A phenylalanine on a helix near the start of the chain marks this site on the multifunctional methyltransferase subunit TRM112-like protein, a largely hydrophobic surface with a few charged side chains. The binder is a nanobody.

Target: MKLLTHNFLSSRFLKNVTTGYPLKLTIEEKNVVEAEIDVNFLKNVMVKIDYAVLYEAAKSVGEDENLPSPNAIVDIDSLNEQQLKQLHRVLVCLDVVIGSLECPETGRIFPIRDGIPNLLVNEDEVS

Starting nanobody: QVQLQESGGGLVQAGGSLRLSCAASGNTFFGYIAGWYRQAPGKEREFVAAILGEHETVYADSVKGRFTISRDNAKNTVYLQMNSLKPEDTAVYYCASGLFYYWGQGTQVTVSS

The predicted pose of the binder on its target:
Amino acid sequence: MKLLTHNFLSSRFLKNVTTGYPLKLTIEEKNVVEAEIDVNFLKNVMVKIDYAVLYEAAKSVGEDENLPSPNAIVDIDSLNEQQLKQLHRVLVCLDVVIGSLECPETGRIFPIRDGIPNLLVNEDEVS
Amino acid sequence: QVQLQESGGGLVQAGGSLRLSCAASGNTFFGYIAGWYRQAPGKEREFVAAILGEHETVYADSVKGRFTISRDNAKNTVYLQMNSLKPEDTAVYYCASGLFYYWGQGTQVTVSS
Repeated sequence: MKLLTHNFLSSRFLKNVTTGYPLKLTIEEKNVVEAEIDVNFLKNVMVKIDYAVLYEAAKSVGEDENLPSPNAIVDIDSLNEQQLKQLHRVLVCLDVVIGSLECPETGRIFPIRDGIPNLLVNEDEVS
Repeated sequence: QVQLQESGGGLVQAGGSLRLSCAASGNTFFGYIAGWYRQAPGKEREFVAAILGEHETVYADSVKGRFTISRDNAKNTVYLQMNSLKPEDTAVYYCASGLFYYWGQGTQVTVSS
């Protein structure tokens, strides 16, 4: 699971869940797969994400060093080389291979196995 | 493991339309993030469009307003509707899942003037 995927996941489909965001991430295994930096992709993605949530997710997995501060608007064109590389790493290269996602309201746990989050639930659990 | 298969490429005149499809197979979910990249001869692979989560979409500036990405979860398939095609859109189009972790074989799109 990419941290970019985590940024767009919620448990709002569950009964009695109002926000269900962000999901609490627990990591057991991570991997890094190198990819070329795509500045156009990063610019367009940064407009859509909750960066504070991305920063905290990266911090929870020990990947917050050199990330741009979440206290200011992130401008891709103003980042130094180390900041740009780390942002690309956490958005694109980093993969949570084994772990879990937890609803912050109900504590419902969803597994991450082989890098794939499984948010499948029984019909009686949805609103 | 996820396998991706693109289809719907071909030859089209400028101003025309094509719809690309990318079907995921295997025992894993076709992820919450999926997208399209393209590579023209002698150029680096470039971002085209992506779906982020359930409804969020992002596009390269060169295709905004002309291309639409969509998903059918029941078919485990992602689509790229390409309208108002230009010769500059000529490339091999690659489907990607898990944010560039799994790639398809590519499908050729050729836009003639």

All structures and effects on binding here are a model's presumably sensible guesses, not measurements. Numbering runs sequentially along each chain, with no antibody scheme.

At the start, CDR1 lies against the target's Thr5 and Leu9, CDR2 against Phe8 and Lys48, and CDR3 against Lys2, Phe41 and Val92. Each variant is compared with the working design, the best so far.

## Positions 32, 33 and 101

What comes of glycine in place of Tyr32, valine in place of Ile33 and serine in place of Tyr101? Predicted affinity holds level, and the starting design stays. Position 32 gives up the target's Thr5, Leu9, Pro117 and Leu119, position 33 loses Leu4, and Ser101 only grazes Lys2. The contacts do not explain why this costs so little.

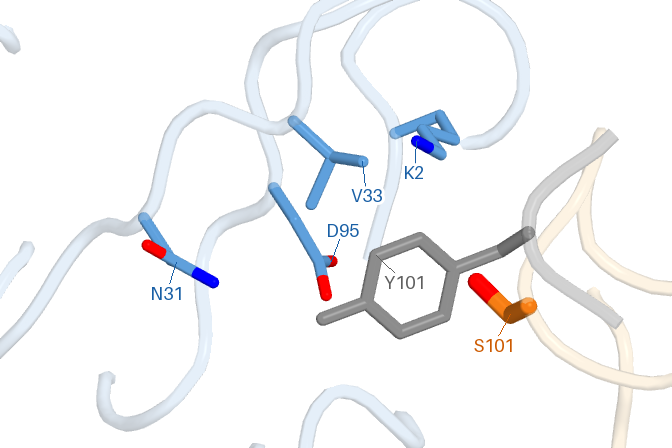
Serine in place of Tyr101, old side chain gray and new orange, with the target's Lys2 and Val33 in blue. Dashes in these pictures mark polar contacts in a single prediction; the discussion ignores those that don't recur across predictions.

## Positions 99 and 100

How about valine in place of Leu99 and isoleucine in place of Phe100? Predicted affinity falls. The original pair covers the target's Lys2, Leu4, Phe41 and Val92. The variant cannot be placed reliably, so its contacts are unknown.

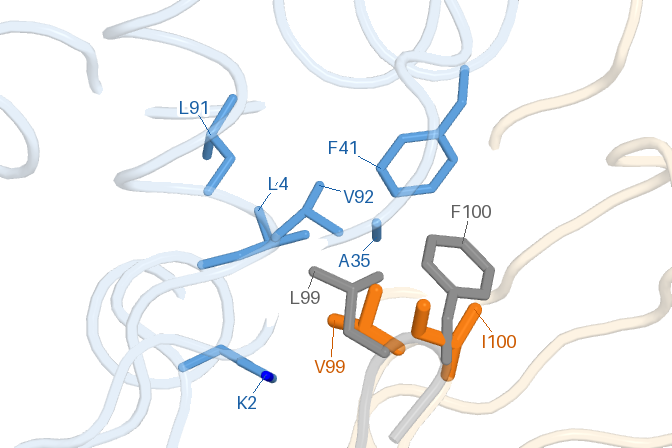
Valine in place of Leu99 and isoleucine in place of Phe100, with the target's Phe41 and Val92.

## Position 98

What does aspartate in place of Gly98 do? It raises predicted affinity and enters the working design. Glycine only brushes the target's Lys2, while aspartate sits near the target's Asp95, a like charge. Attraction to Lys2 or a stiffer CDR3 might outweigh that repulsion, but the contacts leave the gain unexplained.

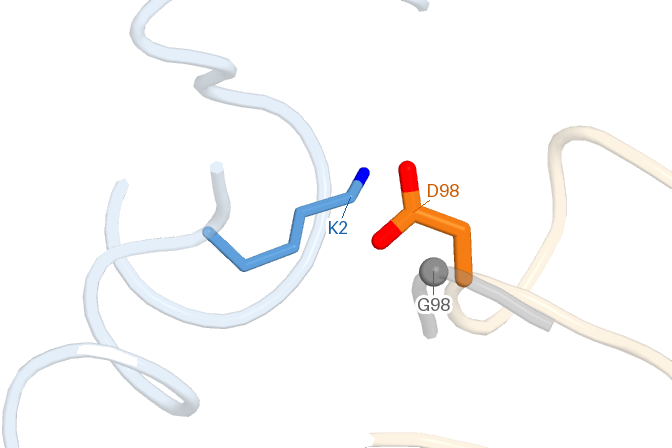
Aspartate in place of Gly98, with the target's Lys2.

## Positions 29 and 99

And aspartate in place of Phe29, with valine in place of Leu99? Predicted affinity is about the same, so neither is kept. Position 29 lets go of the target's Ile116, while position 99 trades Phe41 for Lys2, which gains backbone hydrogen bonds with the binder's Asp98 and Val99. Losses and gains may cancel.

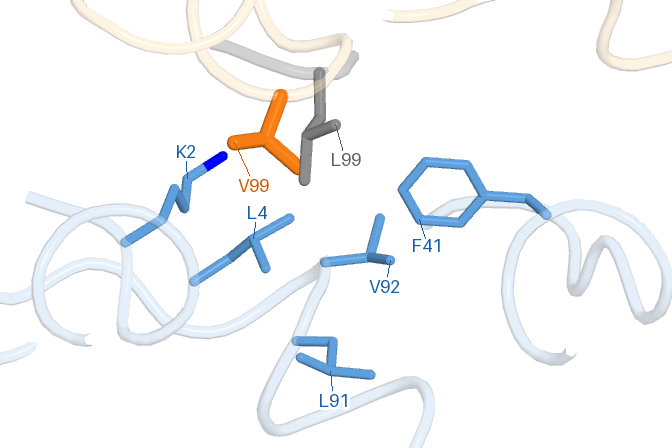
Valine in place of Leu99, with the target's Lys2, Phe41 and Val92.

## Positions 33 and 99

What about valine in place of both Ile33 and Leu99? Predicted affinity rises, and both carry forward. Position 33 still touches the target's Leu4 and Thr5. Val99 leaves the target's Phe41, keeps Val92 and adds Lys2 and Leu4, while Asp98 gains a backbone hydrogen bond to Lys2. The shorter pair may seat CDR3 better.

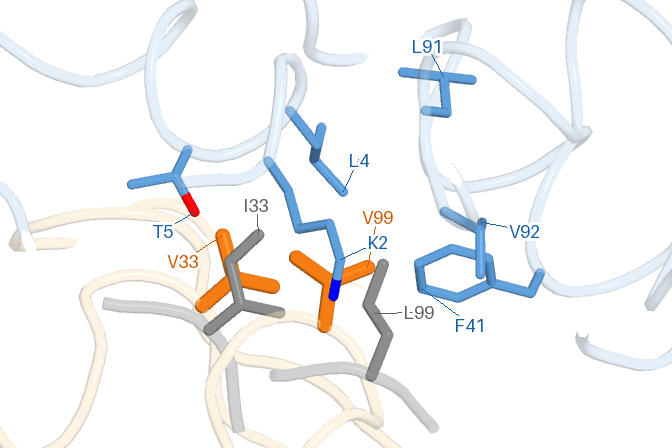
Valine in place of Ile33 and Leu99, with the target's Lys2, Leu4 and Thr5.

## Positions 32 and 100

How does the binder take glycine in place of Tyr32 and glutamine in place of Phe100? Its predicted affinity falls. Packing against the target's Thr5 and Leu9 fades, and Gln100 loses the ring's hold on Phe41 and Val92. Since glycine was tolerated earlier, a polar amide on this hydrophobic patch is the likelier cause.

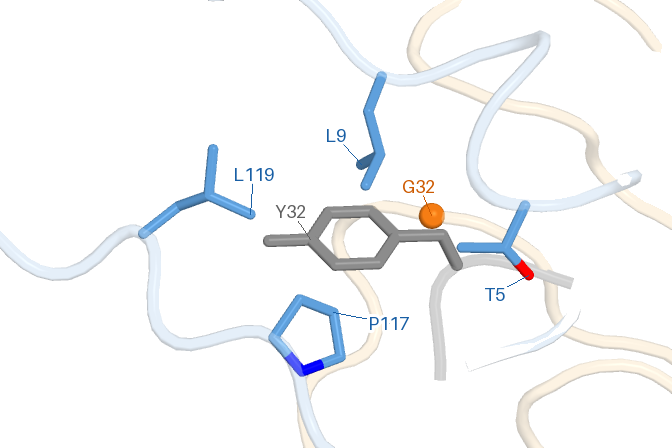
Glycine in place of Tyr32, with the target's Thr5 and Leu9.

## Positions 29, 31 and 100

What follows from aspartate in place of Phe29, asparagine in place of Gly31 and tryptophan in place of Phe100? Predicted affinity rises, and all three join the working design. Position 29 exchanges the target's Ile116 for a hydrogen bond to Thr5, and Asn31 finds no lasting partner. Trp100 keeps the target's Phe41 but not Val92, and the binder's Val33 loses Leu4. The new bond or the broader ring may help, though neither is tested alone.

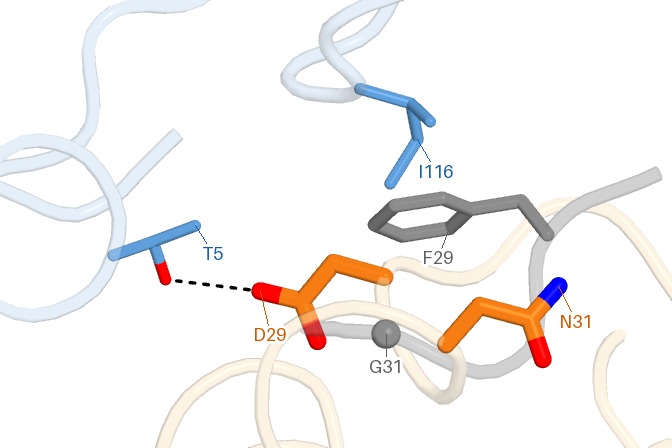
Aspartate in place of Phe29 and asparagine in place of Gly31, with the target's Thr5 and Ile116 and the old binder overlaid on the new pose.

## Positions 28 and 32

Does anything change with valine in place of Thr28 and glycine in place of Tyr32? Predicted affinity hardly moves, and the working design stands. The tyrosine's packing on the target's Leu9 and Pro117 goes, as does the hydrogen bond to Thr5. Neighbours may compensate, since the binder's Asn31 reaches Leu9 and its Asp29 reaches Ile116.

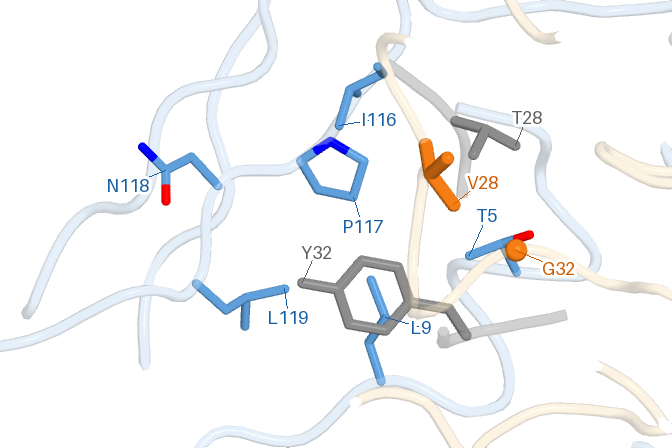
Valine in place of Thr28 and glycine in place of Tyr32, with the target's Leu9, Ile116 and Pro117.

## Position 28

What of asparagine in place of Thr28? Predicted affinity falls. Threonine only skims the target's Ile116, and asparagine makes no stable contact. The binder's Tyr32 also loses Pro117 and its Val33 moves from Thr5 to Leu4, suggesting an indirect effect through the shape of CDR1.

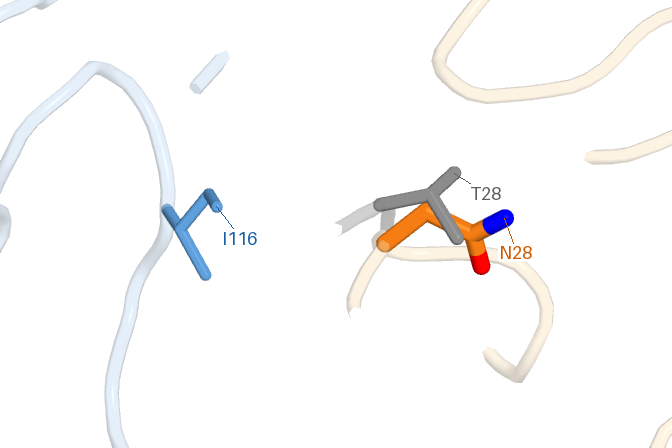
Asparagine in place of Thr28, with the target's Ile116.

## Positions 28 and 55

How do valine in place of Thr28 and aspartate in place of His55 fare? Predicted affinity falls sharply. Position 55 has no steady partner before or after, yet CDR1 loses packing on the target's Ile116 and Pro117 and its hydrogen bond to Thr5. Valine was tolerated alongside Gly32, so suspicion leans toward the aspartate.

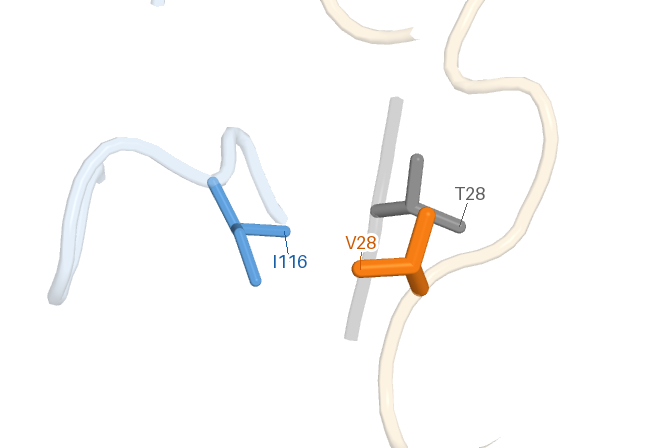
Valine in place of Thr28, with the target's Ile116.

## Position 56

What happens with asparagine in place of Glu56? Predicted affinity falls. Both side chains rest on the target's Phe8, but the shorter, neutral asparagine loses the salt bridge to Lys48. That charge pair probably matters, although CDR1 also sheds contacts.

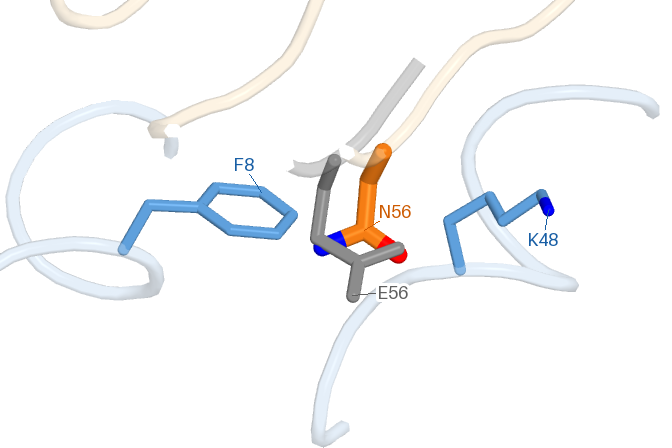
Asparagine in place of Glu56, with the target's Phe8 and Lys48.

## Positions 28, 55 and 56

What if valine in place of Thr28, aspartate in place of His55 and asparagine in place of Glu56 come together? The fall in predicted affinity is large. The salt bridge to the target's Lys48 disappears, and the acid next door does not take it over. CDR1 again loses contacts with Thr5, Ile116 and Pro117.

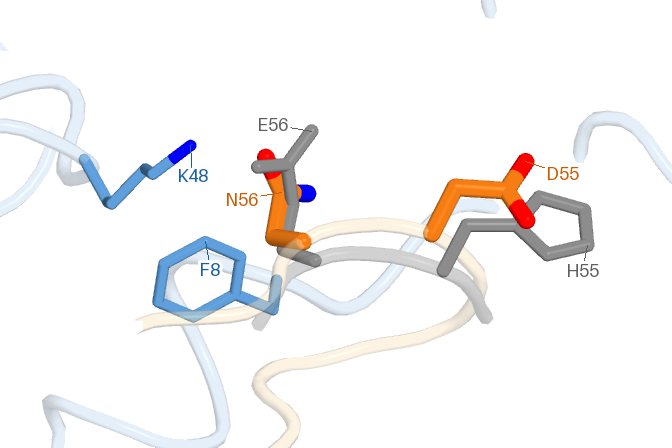
Aspartate in place of His55 and asparagine in place of Glu56, with the target's Phe8 and Lys48.

## Positions 28, 98 and 101

Where do proline in place of Thr28, glutamate in place of Asp98 and leucine in place of Tyr101 lead? Predicted affinity falls. Glu98 hydrogen bonds to the backbone of the target's Lys2, and Leu101 still meets the target's Val33. CDR1 loses its Thr5 bond and Pro117 contact, perhaps because proline constrains the loop.

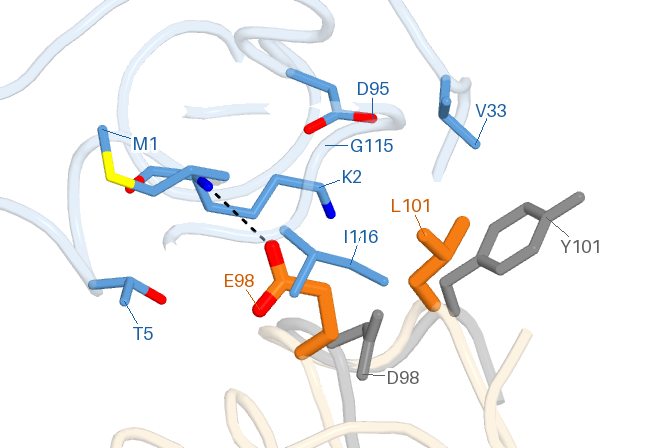
Glutamate in place of Asp98 and leucine in place of Tyr101, with the target's Lys2 and Val33.

## Positions 29, 59 and 99

How about leucine in place of Asp29, phenylalanine in place of Tyr59 and isoleucine in place of Val99? Predicted affinity falls steeply. Ile99 keeps valine's partners, and Phe59 gains a backbone hydrogen bond to the target's Asn44. The visible losses are in CDR1, where leucine cannot reproduce the Thr5 bond and Asn27 leaves the target's Ile116, though these may not explain the whole drop.

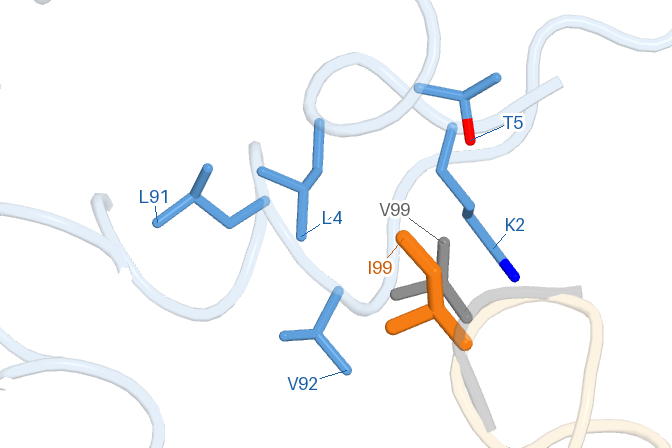
Isoleucine in place of Val99, with the target's Lys2, Leu4 and Val92.

## Positions 27, 29 and 58

What results from serine in place of Asn27, proline in place of Asp29 and isoleucine in place of Val58? Predicted affinity falls. The larger Ile58 adds the target's Phe41 to Asn44, Val45 and Lys48. That apparently fails to offset CDR1's lost contacts with Ile116, Thr5 and Pro117.

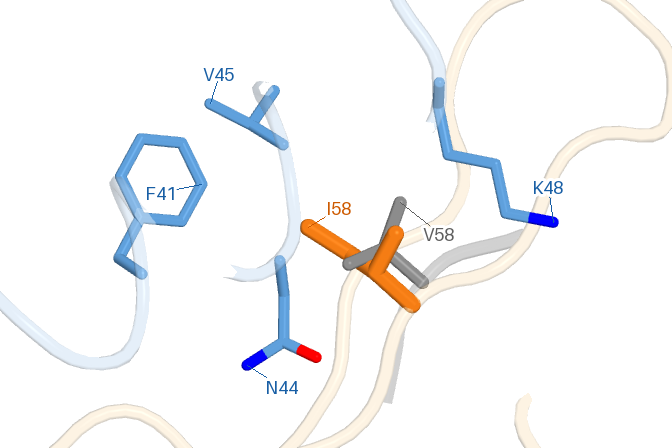
Isoleucine in place of Val58, with the target's Phe41, Asn44, Val45 and Lys48.

## Positions 32, 53 and 57

And phenylalanine in place of Tyr32, glutamate in place of Gly53 and aspartate in place of Thr57? Predicted affinity falls a long way. Beforehand, Tyr32 lies on the target's Leu9 and Pro117, Gly53 grazes Phe8 and Thr57 grazes Lys48. Two more acids near Glu56 could disturb CDR2, but the modelled complex is too uncertain to tell.

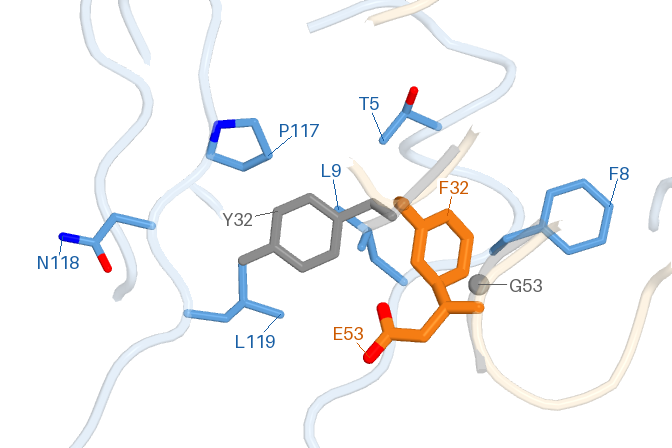
Phenylalanine in place of Tyr32 and glutamate in place of Gly53, overlaid on the earlier pose with the target's Phe8, Leu9 and Pro117.

## Positions 28, 29 and 101

What do valine in place of Thr28, asparagine in place of Asp29 and serine in place of Tyr101 bring? Predicted affinity falls. Ser101 swaps packing on the target's Val33 for a hydrogen bond to Lys2, while Asn29 loses the bond to Thr5. The valine and serine each appeared in neutral variants, which tentatively points to position 29.

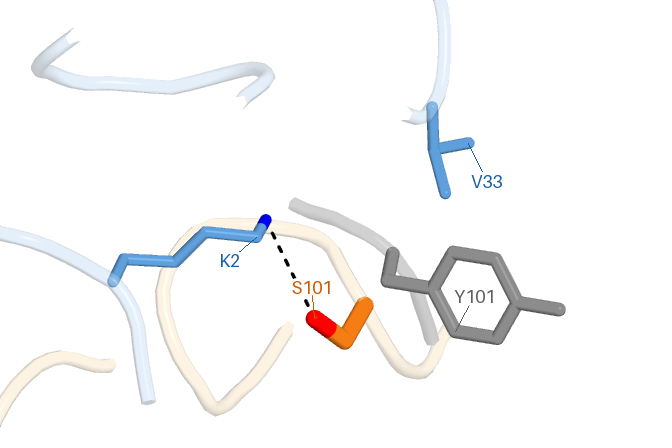
Serine in place of Tyr101, with the target's Lys2 and Val33.

## What this target wants

The best design is the seventh variant, with predicted affinity far above the start and a confidently modelled interface. It carries Asp29, Asn31, Val33, Asp98, Val99 and Trp100.

Final nanobody: QVQLQESGGGLVQAGGSLRLSCAASGNTDFNYVAGWYRQAPGKEREFVAAILGEHETVYADSVKGRFTISRDNAKNTVYLQMNSLKPEDTAVYYCASDVWYYWGQGTQVTVSS

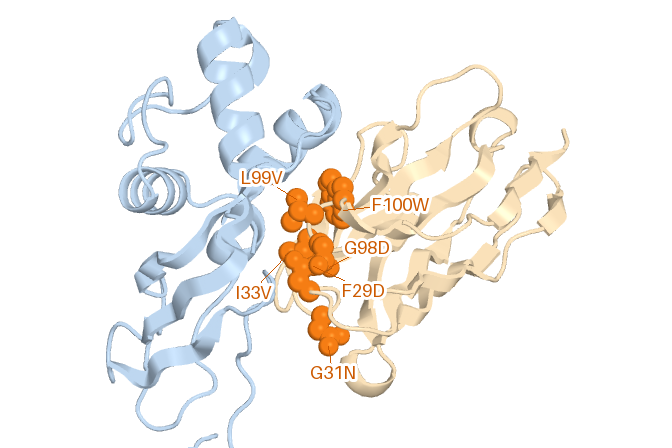
The final complex, target pale blue and binder pale orange, with side chains that differ from the start as orange spheres.

In CDR3, the predictions favor aspartate at 98 beside the target's Lys2, the only gain traced to a single replacement. They also favor a compact valine at 99 against Leu4 and Val92, together with valine at 33, and an aromatic ring at 100 against Phe41.

In CDR2, they favor glutamate at 56 for the target's Lys48, with hydrophobic Leu52 and Val58 covering Phe8 and Val45. The framework's Phe47 and Lys64 meet the target's Phe41 and Asn44 but are never varied. In CDR1, the preference is for threonine at 28 and an aspartate at 29 that bonds to the target's Thr5, while Tyr32 can be dispensable despite its packing.

The predictions argue against asparagine at 28 or 56. Less certainly, because these replacements come in groups, they also argue against extra acids in CDR2, giving up Asp29 and removing the ring at 100.